# Reshaping a minibinder against 5-dehydro-2-deoxygluconokinase

The surface covered here is a β-strand and its neighbouring helices on 5-dehydro-2-deoxygluconokinase, an enzyme from a bioreactor metagenome. A 63-residue minibinder pairs its first strand with that target strand and lays its other strands against the helices.

Target sequence, possibly one domain of the enzyme: MQNHQLIQTAVKLAKEAGLLVSIDLASYNVVEANLEFLKKMISDYVDIVFANEEEAKSFTGKEPDEALIHISDHCSIAVVKIGKDGSYVKSGNDHHFIAPYVADCIDTTGAGDLYAAGFLYGMASGLSLDKCGKIGSLVSSNVVEVLGAKMDDIKWESINKQVKELI

Starting binder: MTVLHFFPRRLDPDGRLLILNLDFDENGNPVRARRQTLRRDGGRFVFTREEIPLKDFPDALRQ

Structure prediction before any mutation:
């Protein structure tokens, strides 16, 4: 990355402001091209890593189960997304499989933002990691269904009911 | 794209989570900054997303 200093400045300012930092890794080729920089930045500044299977493999050289362990050794929380099969979440000895939320899915670029938003909402609510992952899965699955229009009230009511049961 | 998220440890007093995002291209150049919120309202989740000018991002972090 030609702008390593800009990224480092942004994460330093965020930590000075008392913010937490997470990263959603890019495609495997971007990870490979920037591997040493990403490893150092994640180890020094990043609290949560989100990655899919290919990105986790590029970052660690390991298959998903070992990759999850490796990533969790360099930051507080590791999340490895396995597509429609769900996700794994690990922090220290706390390890969870998150079953996917079954919904009609339209593949879009917005799903990752919503997974992170739901996960981080659970974190900021003081919930356990398994519940954070469940909220991320529920929120991300529903936005993919309604991309191009607001999510309808029926789907949000179902999500809120399930979240209420978790909290 | 690689995405960095910047977020607080707790929901704000209104029960809202604020997330600042910085998106990077394959060369590590910042290409987009975004402000996102997630909250519950009347028993539902409400999600907002807006792009903000990259030049405003440092000041947004201070808020």

All structures and binding effects below come from computation, not from experiment. Each round makes changes to the binder and compares the result with the current lead, which at first is the starting design.

## Round 1: N29D+F45P

Binder N29 only grazes target Q2 and N3, while binder F45 packs against target Y121, I135, V139, W156 and V163. What happens with an acid at 29 and a proline at 45?

The design ranks worse. D29 remains peripheral, and P45 touches only target W156. The likely cost is the loss of a large ring from a hydrophobic patch, and proline may also disturb the binder's fourth strand.

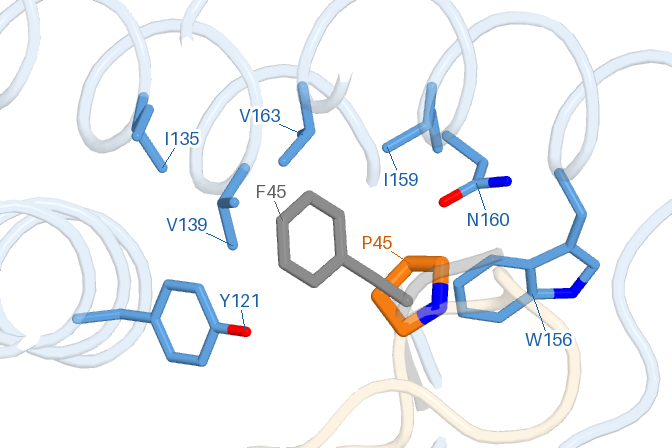
F45P beside target Y121, I135, V139, W156 and V163, with the old side chain gray, the new one orange and target residues blue. The close-ups each come from a single predicted structure, whose polar contacts are dashed; some don't hold up in repeat predictions, and the text doesn't count them.

## Round 2: L11T+R49H

Binder L11 rests on target Y121 and A124, and binder R49 forms a salt bridge with target D113. How do threonine and histidine fare in their places?

The ranking is about the same. T11 keeps both contacts and adds a backbone hydrogen bond to target A124, while H49 has no lasting partner. Either the salt bridge matters little or the gain offsets its loss.

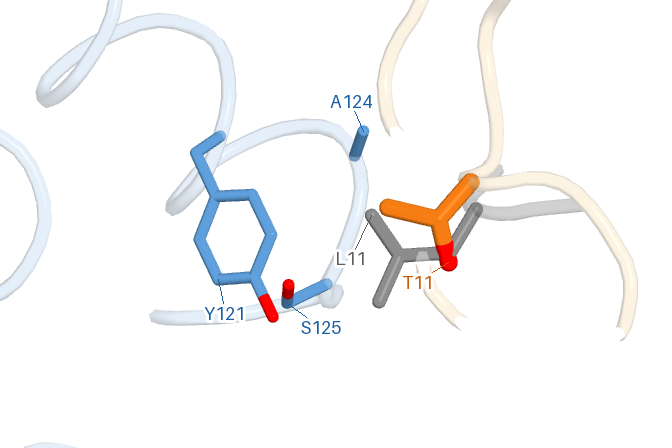
L11T with target Y121, A124 and S125.

## Round 3: L17F+R44S

Binder L17 lies against target L120 and Y121, and binder R44 against target W156. What comes of enlarging one and shrinking the other?

The design holds level with the current lead. F17 extends to target A124, whereas S44 merely brushes target W156, E157 and N160. There seems to be room for a ring at 17, though the two effects could cancel.

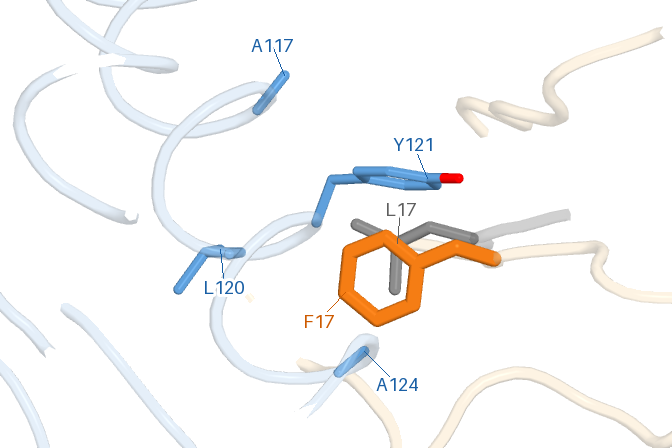
L17F with target A117, L120, Y121 and A124.

## Round 4: G15N+F45H

Binder G15 hardly reaches target Y121, and binder F45 fills the hydrophobic patch around target V139 and W156. What do two polar replacements do?

This pair ranks worse. N15 adds no real contact. H45 hydrogen-bonds to target Y121 and packs near N160, V163 and K164, but leaves I135, V139 and W156. A smaller, polar ring probably suits this oily surface poorly.

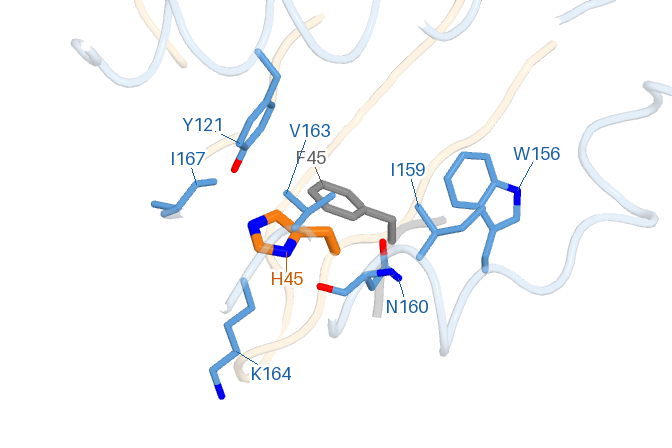
F45H with target Y121, W156, N160, V163 and K164.

## Round 5: F7L+F45D+F47H

Binder F7 covers target L20, V21, S22 and L120, F45 occupies its hydrophobic patch, and F47 touches target L114 and A117. What if all three phenylalanines are replaced?

The result ranks worse. L7 keeps its backbone pairing but loses target V21 and S22, D45 makes no stable contact, and H47 moves to target W156. Reduced nonpolar packing is a plausible cause, though no single change can be blamed.

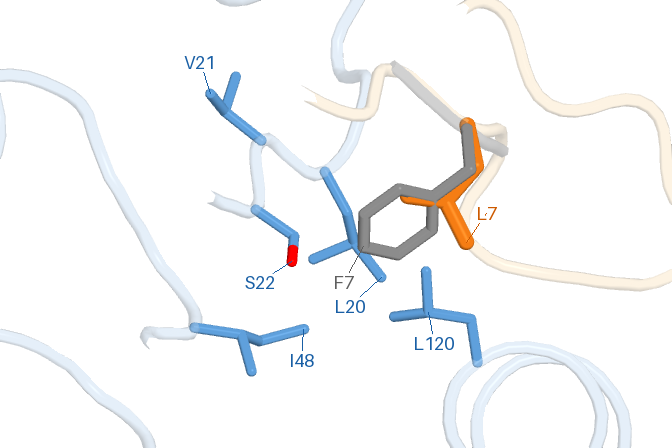
F7L with target L20, V21, S22, I48 and L120.

## Round 6: H5Q+L18T+G42R

Binder H5 hydrogen-bonds to target S22 through both backbone and side chain, and packs against target F50 and A116. Binder L18 and G42 have no regular target contact. How does this trio of changes compare?

It ranks better and becomes the current lead, so all three carry forward. Q5 keeps both bonds to target S22 without the ring's packing, and binder L61 now meets target A14. T18 and R42 stay off the target. Flexible, neutral glutamine may fit this polar spot more easily, but the other two could help through the binder's own fold.

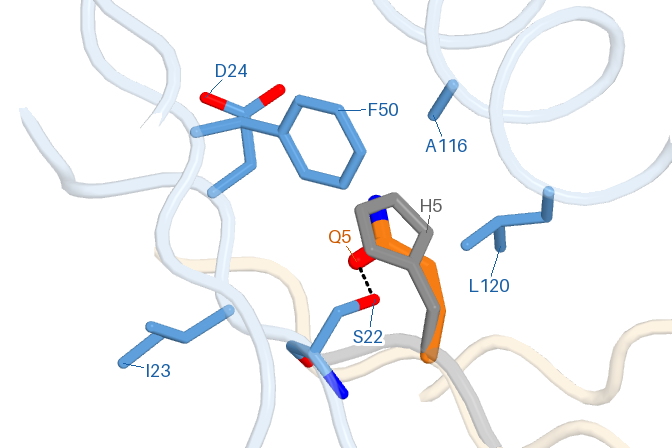
H5Q with target S22, D24, F50 and A116.

## Round 7: V3T+F45W

Binder V3 pairs its backbone with target D24, and binder F45 sits among the hydrophobic side chains near target Y121. What is the effect of a hydroxyl at 3 and a larger ring at 45?

The ranking barely moves. T3 preserves the pairing. W45 packs against target Y121, I135, V139 and V143 and makes a backbone hydrogen bond to V144. Unlike proline, histidine and aspartate, it offers a large hydrophobic face, which may explain why it is tolerated.

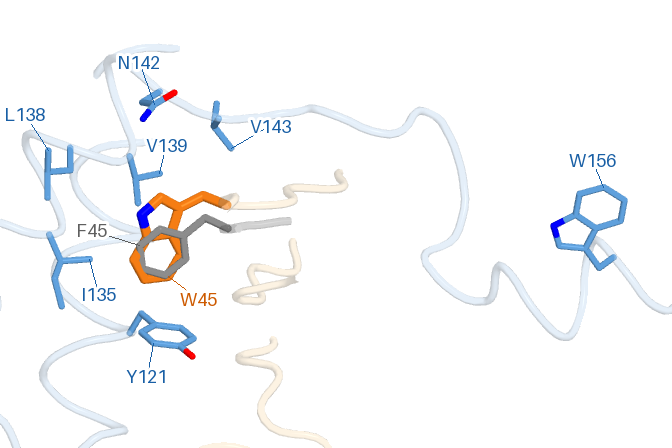
F45W with target Y121, I135, V139, V143 and W156.

## Round 8: Q5M+R9M

Binder Q5 is hydrogen-bonded to target S22, and binder R9 leans on target L20. Where do two methionines leave the design?

It ranks far worse. The binder's first strand slips by two residues: V3 now pairs with target A26, M5 with D24, and M9 with L20, displacing binder F7. The polar side chains may have been holding the strand in register, although their roles cannot be separated here.

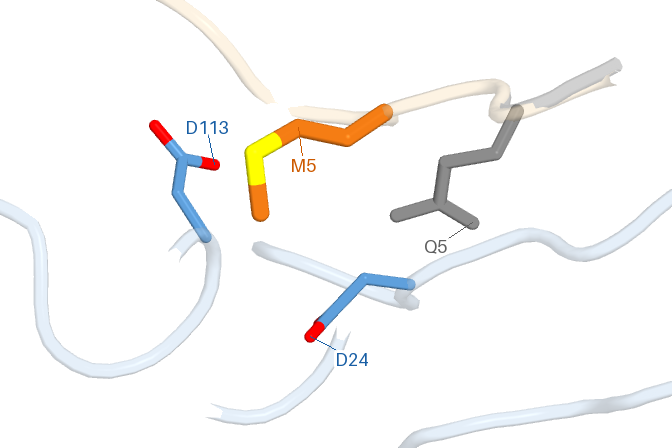
Q5M with target D24 and D113, the old binder laid onto the new pose.

## Round 9: F6M+R42K

Binder F6 nestles against target A10, V11, A14 and V21, while binder R42 has no settled contact. Do methionine and lysine alter the ranking?

Hardly, as the design ranks about the same. M6 retains target A10 and A14, and K42 stays clear of the interface. A long, flexible nonpolar chain apparently covers enough of this site.

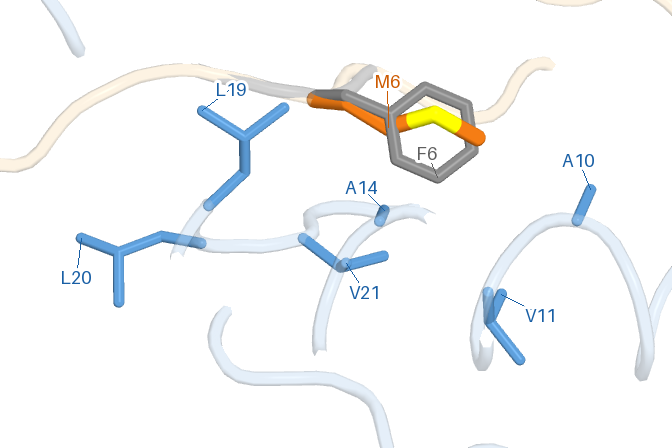
F6M with target A10, V11, A14 and V21.

## Round 10: N29D+F45P

In the current lead, binder N29 hydrogen-bonds to target N3, and F45 still spans the patch from target Y121 to V163. How does the pair from round 1 behave in this setting?

Again it ranks worse. D29 loses the hydrogen bond, and P45 reaches only target W156 and N160. The vacated hydrophobic patch is the likelier explanation, since it is common to both rounds.

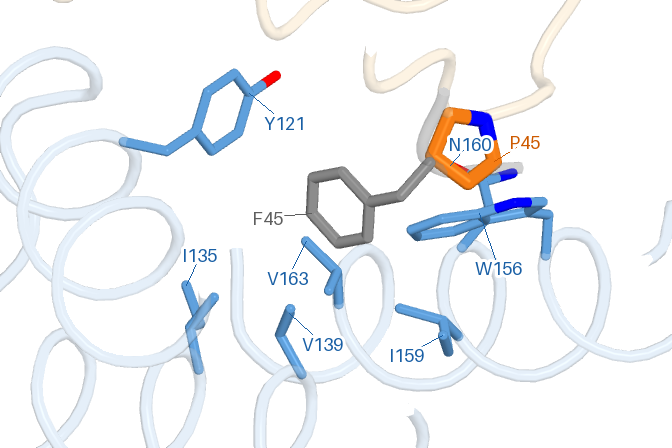
F45P with target Y121, I135, V139, W156, N160 and V163.

## Round 11: E26F+R34W

Binder E26 makes a backbone hydrogen bond with target M1, and binder R34 forms a salt bridge with target D113. What follows when both charges give way to aromatic rings?

The design ties, roughly, with the current lead. F26 packs against target N29, and W34 against target D113. Binder Q36 also loses its bond to D113. New packing may compensate, or these polar contacts may count for little.

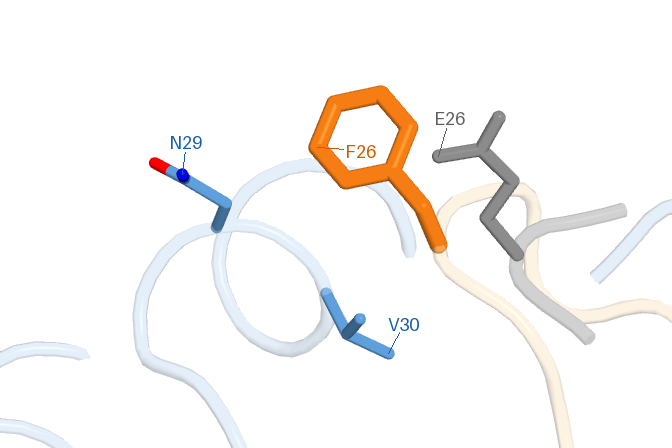
E26F with target N29 and V30.

## Round 12: F24M+N29D

Binder F24 touches target I7, and binder N29 hydrogen-bonds to target N3. What do methionine and aspartate bring?

The pair ranks better, and both changes pass into a new current lead. M24 packs against target M41, binder L4 gains contacts with target I7 and M41, and D29 bonds to the backbone of target N3. Methionine may let this hydrophobic cluster settle, while an acid suits the start of a helix, where backbone NH groups are exposed. Neither is tested alone, but the result suggests that F45P drove the losses in rounds 1 and 10.

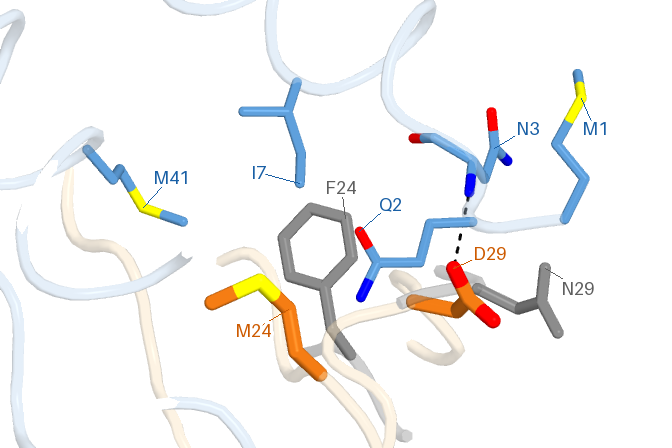
F24M+N29D with target M1, Q2, N3, I7 and M41.

## Round 13: Q5E+P30V

Binder Q5 bonds to target S22, and binder P30 rests on target N3, L6 and I7. How are glutamate and valine received?

The design ranks worse. E5 keeps the bonds to S22 but puts a negative charge near target D24, and V30 loses target N3. Charge repulsion is a reasonable suspect, as is a loop loosened by losing proline.

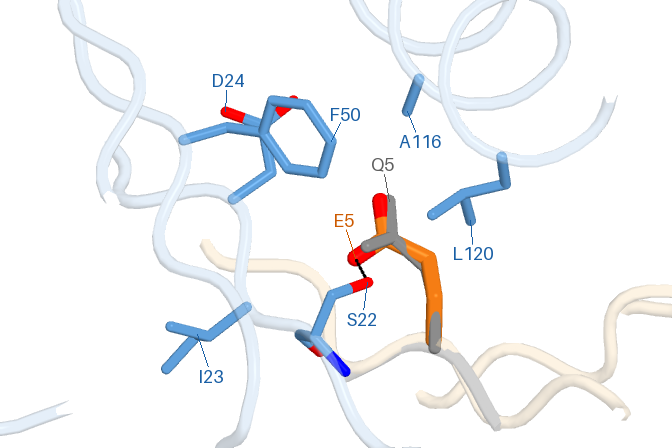
Q5E with target S22, D24, F50 and A116.

## Round 14: Q5I+G15I

The side chain of binder Q5 hydrogen-bonds to target S22, while binder G15 just skims target Y121. What does isoleucine do at both sites?

This version ranks far worse. I5 keeps the backbone pairing and touches S22, but its side chain cannot hydrogen-bond. I15 adds no real contact. The serine may be left without a polar partner, and a branched residue could strain the loop that held glycine.

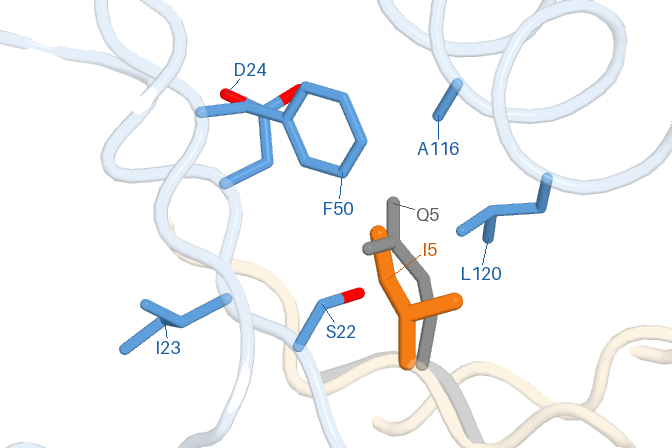
Q5I with target S22, D24, F50 and A116.

## Round 15: R9A+D29E

Binder R9 lies on target L20, and binder D29 bonds to the backbone of target N3. What if the first is shortened and the second lengthened?

The design ranks far worse. The binder shifts, with A9 pairing to target L20 and Q5 to target D24, while E29 only brushes target Q2. This echoes round 8, which also replaced R9, so arginine may discourage the slipped register.

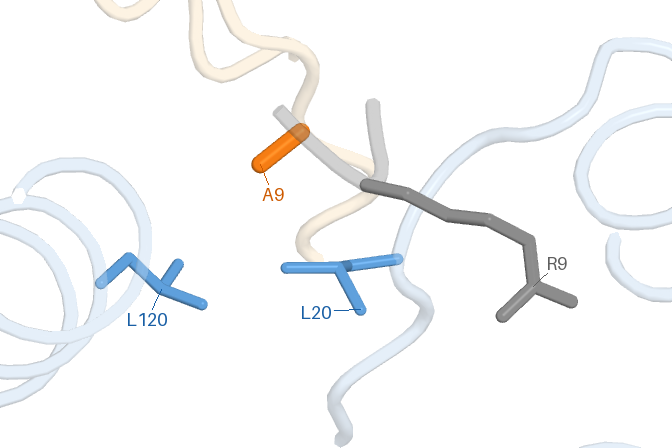
R9A with target L20 and L120, the old binder laid onto the new pose.

## Round 16: F7I+R40K

Binder F7 contacts target L20, V21, S22, I48 and L120. Binder R40 packs against target Y121 and hydrogen-bonds to N160. How do these chemically similar replacements compare?

They rank worse. I7 loses target V21 and I48, and K40 keeps Y121 but drops the hydrogen bond. Like leucine in round 5, isoleucine seems to cover too little, though the lost bond may also count.

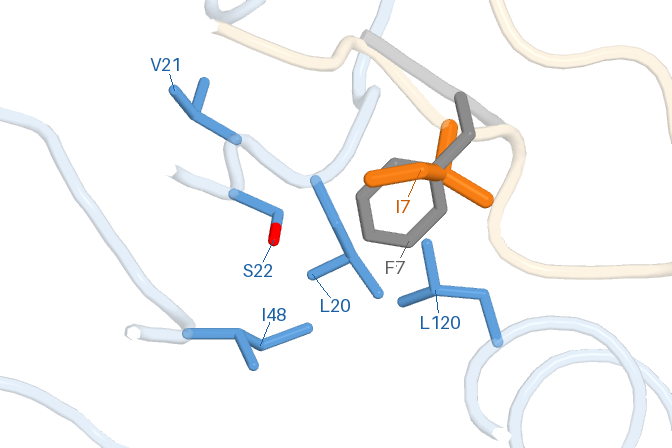
F7I with target L20, V21, S22, I48 and L120.

## Round 17: Q5L+F6V+R40S

Binder Q5 bonds to target S22, F6 covers target A10, V11, A14 and V21, and R40 engages target Y121 and N160. What results from changing all three?

The outcome ranks far worse. L5 has no side-chain hydrogen bond, V6 touches only target A14 and L19, and S40 scarcely reaches the target. All three may contribute, but every design with a nonpolar residue at 5 has fallen steeply.

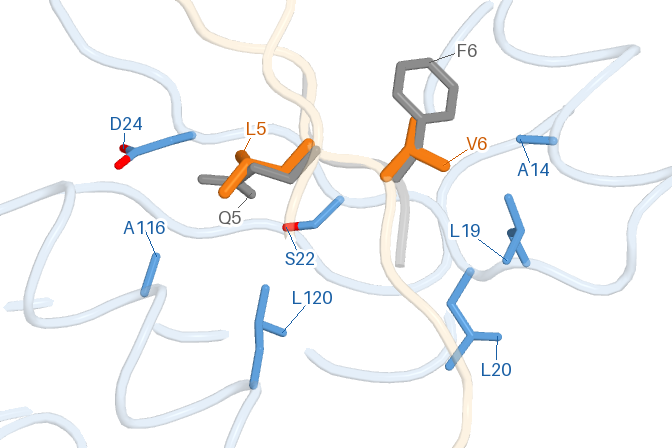
Q5L+F6V with target A14, L19, L20, S22 and D24.

## Round 18: T2F+F6Y+R40E

Binder T2 touches target I23, F6 sits between target A10, V11, A14 and V21, and R40 contacts target Y121 and N160. How do two new rings and a reversed charge play out?

The combination ranks worse. F2 spreads across target I23, L25, A26, V30, F37 and L38, but Y6 loses target V11 and E40 barely meets target Y121. The lost arginine contacts or a hydroxyl in a nonpolar site may outweigh the added packing.

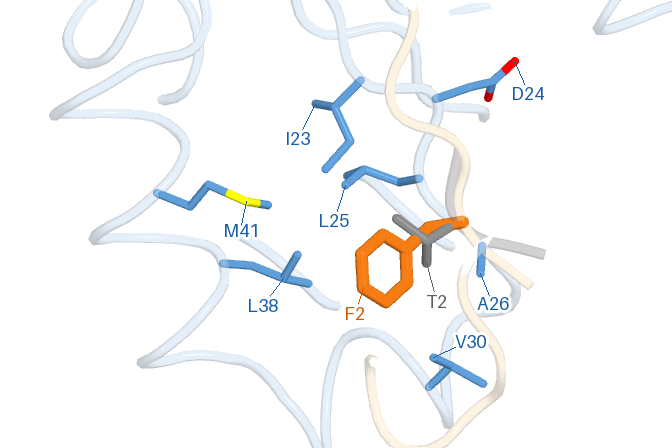
T2F with target I23, L25, A26, V30 and L38.

## The best design

The overall best comes from round 12 and carries H5Q+L18T+F24M+N29D+G42R. It ranks far better than the start, and its interface is predicted with confidence.

Final binder: MTVLQFFPRRLDPDGRLTILNLDMDENGDPVRARRQTLRRDRGRFVFTREEIPLKDFPDALRQ

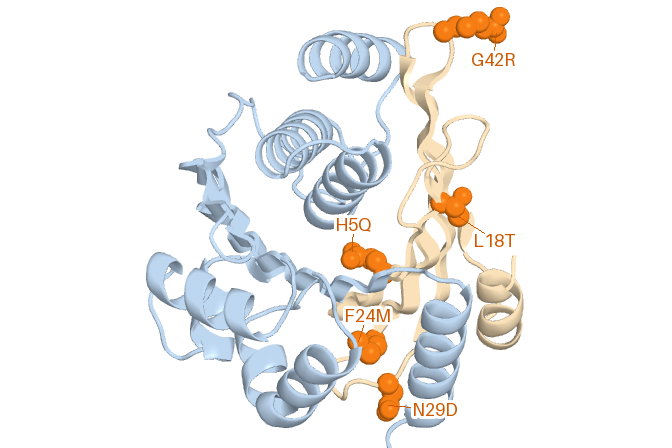
The final complex, with the target pale blue, the binder pale orange and side chains that differ from the start as orange spheres.

## What this target wants from a binder

The predictions favor a first strand held in register, with binder positions 3, 5 and 7 pairing to target D24, S22 and L20. Position 5 does best with glutamine, a neutral hydrogen-bonding partner for target S22. Designs with nonpolar or acidic residues there rank lower, and both that remove binder R9 slip out of register.

They also favor broad hydrophobic side chains: phenylalanine at binder 7 over target L20, I48 and L120, phenylalanine or methionine at 6 against target A10 and A14, and phenylalanine or tryptophan at 45 beside target Y121. Smaller replacements at 7, and proline or polar residues at 45, are best avoided.

At the edges, the preferred combination is binder M24 against target M41, D29 at the backbone of target N3, and R40 reaching target Y121 and N160. Either salt bridge to target D113 appears replaceable. Because changes always come in groups, each of these preferences remains an inference from the models.